Q: A phenylalanine sits on one of the target's helices, among tyrosine, valine and several charged residues. What protein is this?

A: It is ArsD, the arsenite efflux transporter metallochaperone of an unclassified Fusobacterium, or possibly one domain of it. All structures and outcomes here are computed predictions, not laboratory measurements.

Q: The target sequence is: MKKISIFEPPLSNATGGCGVIVNPELLRITGIISALRNKGIEAERYNYVIDFKKFEENSIVKDFIEKNGVEKLPLVLVEDKIVKAGGYPTKEEILEWLGVSEEF

The starting binder, a nanobody, is: QVQLQESGGGLVQPGGSLRLSCAASGSIFRVFIAGWYRQTPGNQRELVATIDPFGYKNYADSLKGRFTISRENAENTVYLQMNSLKPEDTAIYYCKYVLVDSDNNELAYWGQGTQVTVSS

A model of the two together, with the target as the first chain:
């Protein structure tokens, strides 16, 4: 079963620095991750602040950040391979990467 | 509460070198980005260089390879090595730390500025 992981920037950086504004992109990705999990697909999100250990433990993520900087988050991995950087994935991208034929 | 201590500015002849330092102290949860900016009279502050905790360095596109940013592990100190200085580099240099707190909020702190003057 394929696994998708999203390594995300701090909340302020992801929202443009305003804590009271609801970011539609974060709402969208939350719904997608929830739907993937409901289908039994491993889908994880890691936040730079809350889950910093996950960033340090993953050599692929660490090396990417060392080369490209934290400004290139979010970083999307499928089966320990980087598939996208600098933006959250679309439903269509996720279906393609995971080889899922049924929309959610 | 975070305090920034800048040092290393001064007067130097063209072609000379200076090393600026900026030490951050106080209640620091995690550094997101630290770096240096500079400002001439009548202009906005412009980026010089930044560095993050993973060692990624970013330099202003207009700068040639004359400046190098670095940091000291565990000391929350960043350095700017400035070589081959030109009169055009004369400015007030400010360090900036962008920190994150435990609630995932970004907090920006600026130093007071240190004057760098390059003149014959």
């Amino acid at each position: 079963m394929k696994k998708i992981s999203i390594f995300e920037p701090p909340l302020s950086n992801a929202t443009g620095g305003c804590g009271v504004i609801v970011n539609p992109e974060l709402l969208r990705i939350t719904g997608i991750i929830s739907a993937l999990r409901n289908k039994g697909i491993e889908a994880e999100r890691y936040n730079y602040v809350i889950d910093f250990k996950k960033f340090e433990e993953n050599s692929i993520v660490k090396d990417f950040i060392e080369k490209n900087g934290v400004e290139k988050l979010p970083l999307v991995l499928v089966e320990d391979k980087i598939v996208k950087a600098g933006g959250y994935p679309t439903k269509e991208e996720i279906l393609e990467w995971l080889g899922v034929s049924e929309e959610f | 509460q975070v305090q920034l201590q800048e040092s290393g500015g001064g007067l130097v002849q063209p072609g000379g070198s200076l090393r600026l330092s900026c030490a951050a102290s106080g209640s620091i949860f995690r550094v997101f980005i630290a770096g240096w900016y500079r400002q001439t009279p009548g202009n906005q502050r412009e980026l010089v260089a930044t560095i993050d905790p993973f060692g990624y360095k970013n330099y202003a596109d207009s700068l040639k390879g004359r400046f190098t940013i670095s940091r000291e592990n565990a000391e929350n100190t960043v350095y700017l090595q400035m070589n081959s200085l030109k009169p055009e580099d004369t400015a007030i240099y400010y360090c900036k730390y962008v920190l994150v707190d435990s609630d995932n909020n970004e907090l920006a702190y600026w130093g007071q500025g240190t004057q760098v003057t390059v003149s014959s």

How are residues numbered?

A: Sequentially along each chain, without antibody numbering. Mutations are always in the binder.

Q: Does P53A, in CDR2, undermine the starting design's predicted binding?

A: No, it improves it greatly. The starting design has no reliable placement, whereas Ala53 rests against target Phe52 and its backbone hydrogen-bonds to target Tyr48. Removing proline probably helps by freeing a backbone NH and relaxing the loop. This becomes the running best.

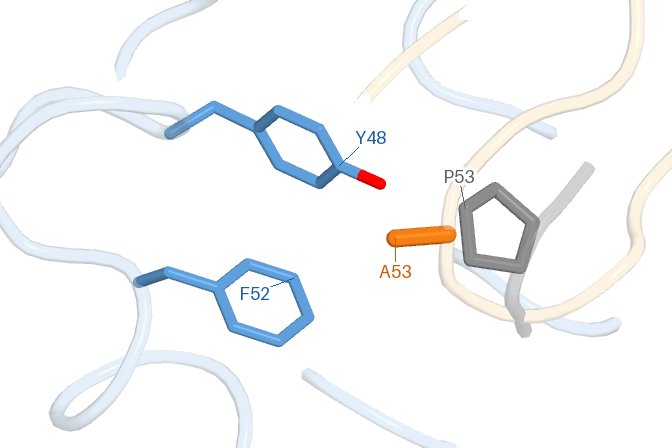
P53A beside target Tyr48 and Phe52, with the old side chain gray, the new one orange and target residues blue. In every panel, a dashed line is a polar contact in that particular model; the text follows the consensus of the predictions, so the two can differ.

Q: Does N58K, also in CDR2, gain or lose affinity against the running best?

A: It loses a great deal of predicted affinity. Asn58 touches and hydrogen-bonds to target Glu71; with lysine, the binder has no dependable position. Lysine should suit a glutamate, so charge does not explain this.

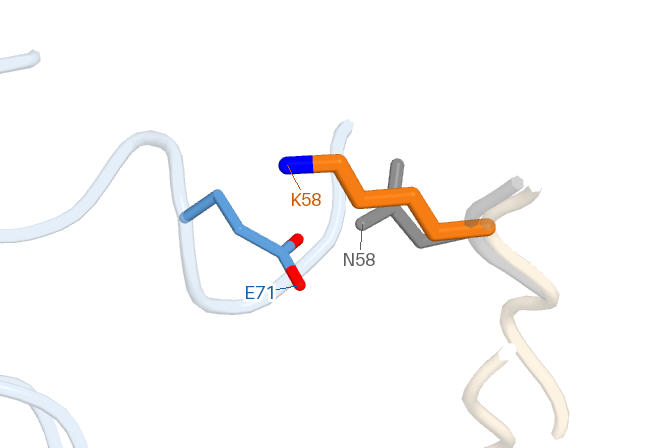
N58K with target Glu71.

Q: Does the binder bind better with F32L, in CDR1?

A: No, it is predicted to bind far worse. Phe32 lies against target Tyr48, Val49 and Phe52, and with leucine the docking becomes uncertain. This particular arrangement may need the broader ring.

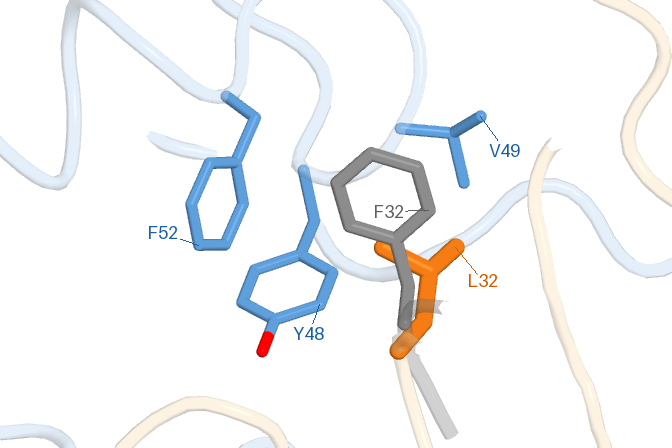
F32L with target Tyr48, Val49 and Phe52.

Q: Does E106R, in CDR3, undermine what the running best does well?

A: Yes, severely, by prediction. Glu106 touches target Pro10, Leu11 and Val49, and hydrogen-bonds to the Leu11 and Ser12 backbone and the Ser12 side chain. Arginine leaves no convincing complex, plausibly because it cannot accept those bonds as a carboxylate can.

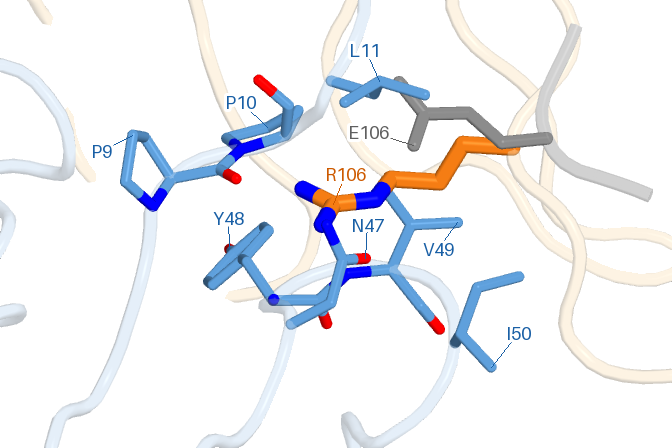
E106R, overlaid on the earlier pose, near target Pro10, Leu11 and Val49.

Q: Is affinity gained or lost with R30H in CDR1 plus Y56L in CDR2?

A: Much is lost, the prediction says. Arg30 leans on target Phe52, and Tyr56 covers target Lys67, Asn68 and Gly69. With both shortened, the binder finds no settled position, though either mutation could be responsible.

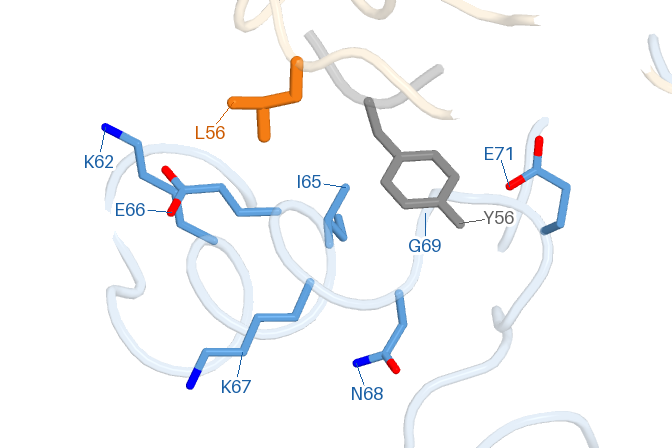
Y56L near target Lys67, Asn68 and Gly69.

Q: Is binding better with R30Y plus the CDR3 mutation N104F?

A: No, the expected binding is far worse. Arg30 contacts target Phe52, while Asn104 only grazes target Ile50. Aromatic rings might seem suited to such neighbours, yet this design has no reliable placement, and the two effects cannot be separated.

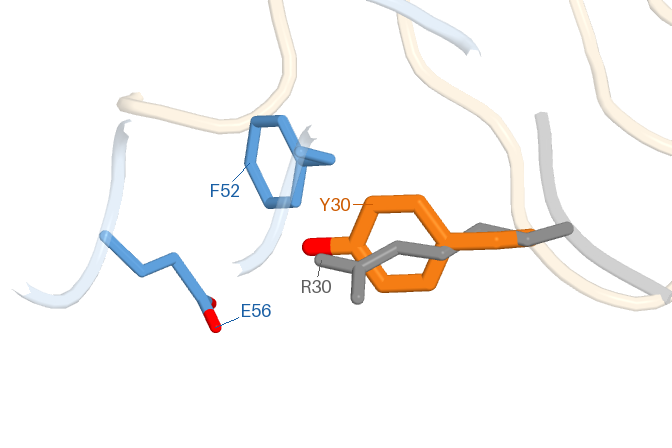
R30Y with target Phe52 and Glu56.

Q: Do F54Y and Y56D, both in CDR2, undermine the running best?

A: Yes, predicted binding falls sharply, and no clear complex emerges. Phe54 nestles among target Tyr48, Phe52, Phe55, Glu56, Lys62, Ile65 and Glu66. An added hydroxyl may fit that pocket poorly, or aspartate may fail to replace Tyr56's ring over target Lys67 to Gly69.

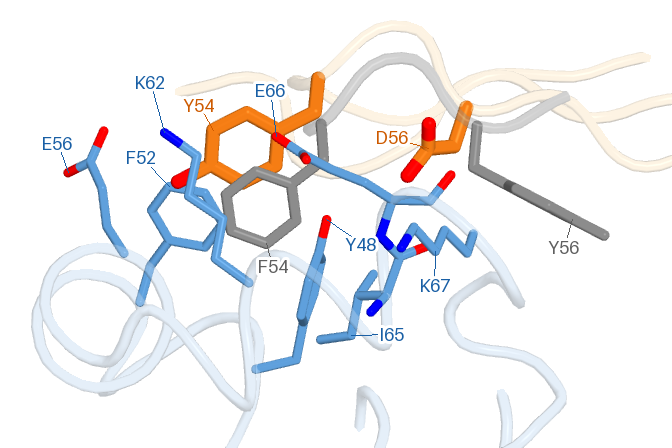
F54Y and Y56D, overlaid on the earlier pose, near target Tyr48, Phe52, Ile65 and Lys67.

Q: Does D52E, in CDR2, gain or lose affinity?

A: It gains predicted affinity and becomes the running best, keeping Ala53. Binder Asp52 touches target Val70; glutamate, one carbon longer, also reaches Gly69 and hydrogen-bonds to Val70's backbone.

The binder shifts too. Its Arg30 gains a hydrogen bond to target Val49's backbone, Phe32 trades target Val49 and Phe52 for Pro10 and Val70, and Ala53 loses its bond to target Tyr48.

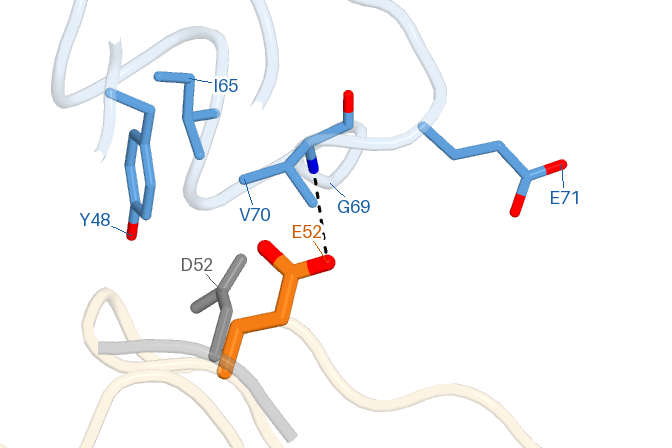
D52E with target Gly69 and Val70.

Q: Does the binder bind better with F32L and N58K together?

A: Yes, it is predicted to bind better, and both are carried forward. Phe32 contacts target Pro10, Tyr48 and Val70, whereas Leu32 only brushes Tyr48 and Val49. Asn58 has no steady partner after the shift, but Lys58 forms a salt bridge with target Glu71. Arg30's bond to target Val49 disappears.

Each mutation does badly alone in the earlier design, so the shift that comes with Glu52 may make them acceptable. Neither can take sole credit.

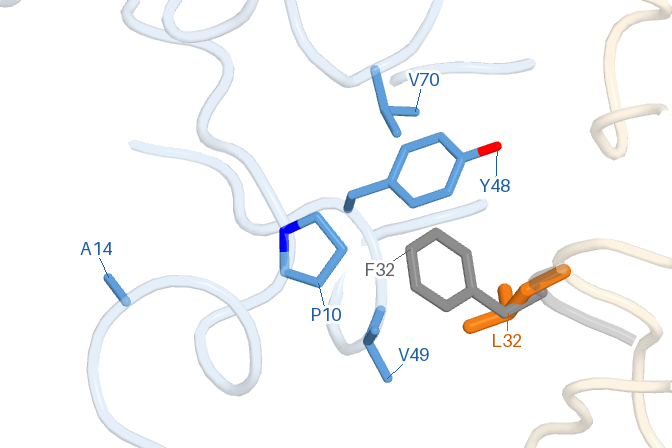
F32L near target Pro10, Tyr48, Val49 and Val70.

Q: Does S102E, in CDR3, undermine the running best?

A: No, it keeps pace in predicted binding. Neither serine nor glutamate makes lasting contact with the target, which probably explains why the added charge matters little. Ser102 stays.

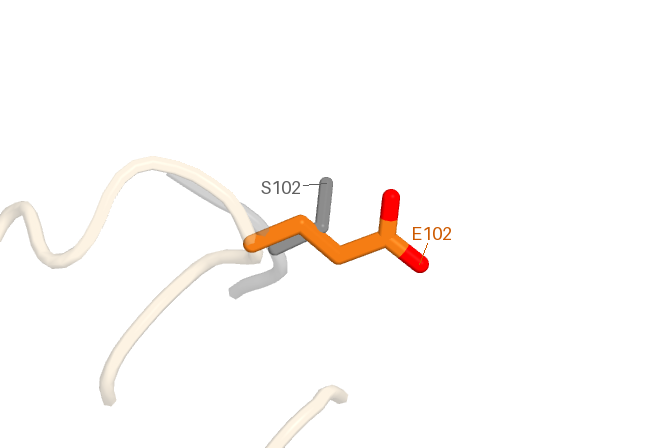
S102E, with no target residue close enough to draw.

Q: Is affinity gained or lost with E52M and Y56S?

A: Predicted affinity drops steeply, and the docking becomes unreliable. Methionine lacks the carboxylate that probably bonds binder Glu52 to target Val70's backbone, and serine is too small to span target Glu66 to Gly69 as Tyr56 does. Either loss might suffice.

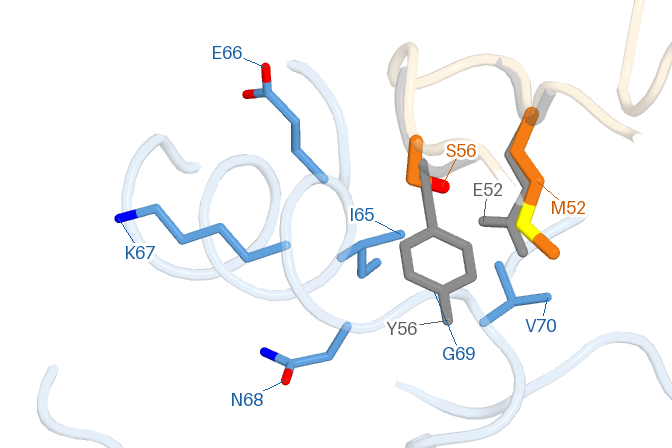
E52M and Y56S, overlaid on the earlier pose, near target Glu66 to Val70.

Q: Is binding better with V31I, in CDR1?

A: No, it is predicted to be about the same. Neither side chain steadily touches the target. Binder Arg30 regains its hydrogen bond to target Val49's backbone, and Glu106 touches Val49 again, without evident benefit. Val31 stays.

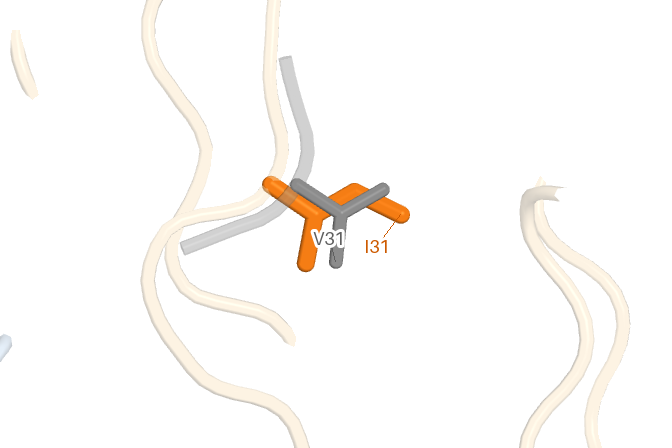
V31I, with no target residue near enough to show.

Q: Does F54N undermine what the running best does well?

A: Yes, the predicted damage is large. Phe54 fills the pocket lined by target Tyr48, Phe52, Phe55 and Ile65; with asparagine, the binder has no secure position. A small polar amide presumably cannot replace a ring among those hydrophobic walls.

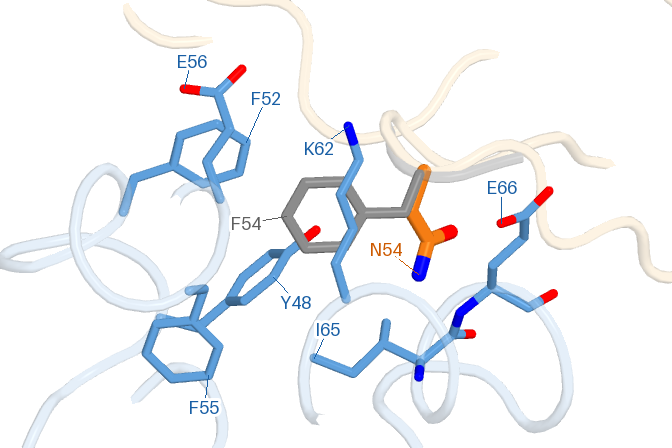
F54N, overlaid on the earlier pose, among target Tyr48, Phe52, Phe55 and Ile65.

Q: Do E52D and E106Y together gain or lose affinity?

A: They lose heavily in the prediction, leaving no trustworthy complex. Binder Glu52 hydrogen-bonds to target Val70's backbone, and Glu106 to target Ser12. Both polar anchors change at once, so the blame cannot be divided.

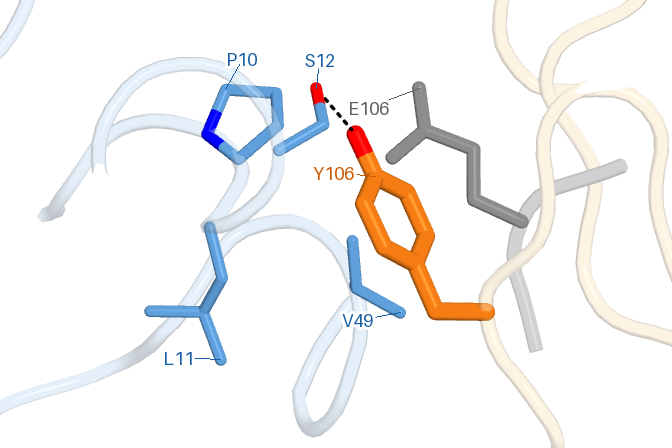
E106Y with target Pro10, Leu11, Ser12 and Val49.

Q: Does the binder bind better with E52D alone?

A: No, far worse, as modelled. Binder Glu52 lies against target Gly69 and Val70, while aspartate only skims Ile65, Gly69 and Val70 and loses the backbone hydrogen bond. The charge is identical, so reach appears to be what matters.

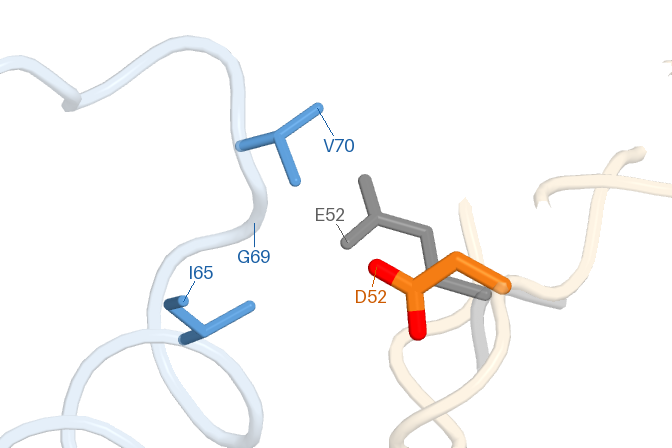
E52D with target Ile65, Gly69 and Val70.

Q: Does Y56I undermine the running best?

A: Yes, predicted binding suffers badly. Tyr56 spreads across target Glu66, Lys67, Asn68 and Gly69, and isoleucine leaves the placement unresolved. Hydrophobicity alone seems insufficient; this helix end probably suits a broad, flat ring.

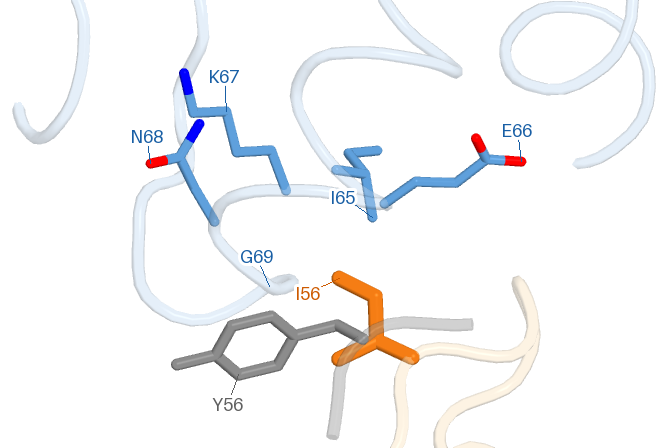
Y56I near target Glu66, Lys67, Asn68 and Gly69.

Q: Does K58S gain or lose affinity?

A: Neither; predicted affinity is roughly conserved. Lys58's salt bridge with target Glu71 goes, and serine makes no steady contact, so the bridge appears dispensable. That hints that Leu32, or simply removing Asn58, matters more in the earlier paired gain. Lys58 stays.

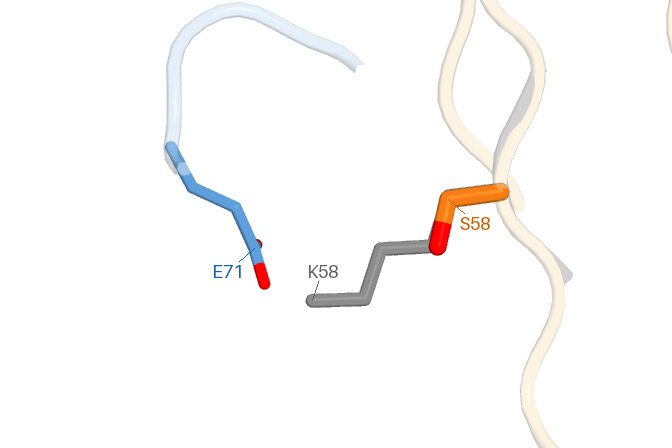
K58S with target Glu71.

Q: Which design is best overall?

A: The one carrying F32L, D52E, P53A and N58K. It is predicted to bind far better than the start, although its interface is modelled with only moderate confidence.

Its sequence is: QVQLQESGGGLVQPGGSLRLSCAASGSIFRVLIAGWYRQTPGNQRELVATIEAFGYKKYADSLKGRFTISRENAENTVYLQMNSLKPEDTAIYYCKYVLVDSDNNELAYWGQGTQVTVSS

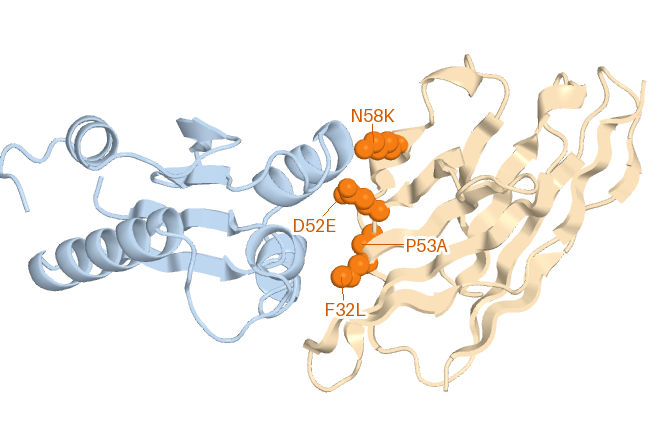
The whole final complex, with the target pale blue, the binder pale orange and side chains that differ from the start as orange spheres.

Q: What does this target want from a binder?

A: The predictions favor an interface built around CDR2. They want phenylalanine at binder position 54, in the pocket around target Phe52, alanine over proline at 53, glutamate at 52 to reach target Val70's backbone, and tyrosine at 56 across target Glu66 to Gly69.

In CDR3, they favor Glu106 bonding to target Ser12, while Val100 adds contact with target Val49. Binder Arg30, against target Phe52, seems worth keeping, though it never changes alone.

Binder positions 31 and 102 tolerate the mutations tried. Positions 32 and 58 depend on context: leucine and lysine help as a pair once Glu52 is present, yet serine serves about as well at 58. The predictions advise against shortening Glu52, giving up the rings at 54 or 56, or reversing the charge at 106.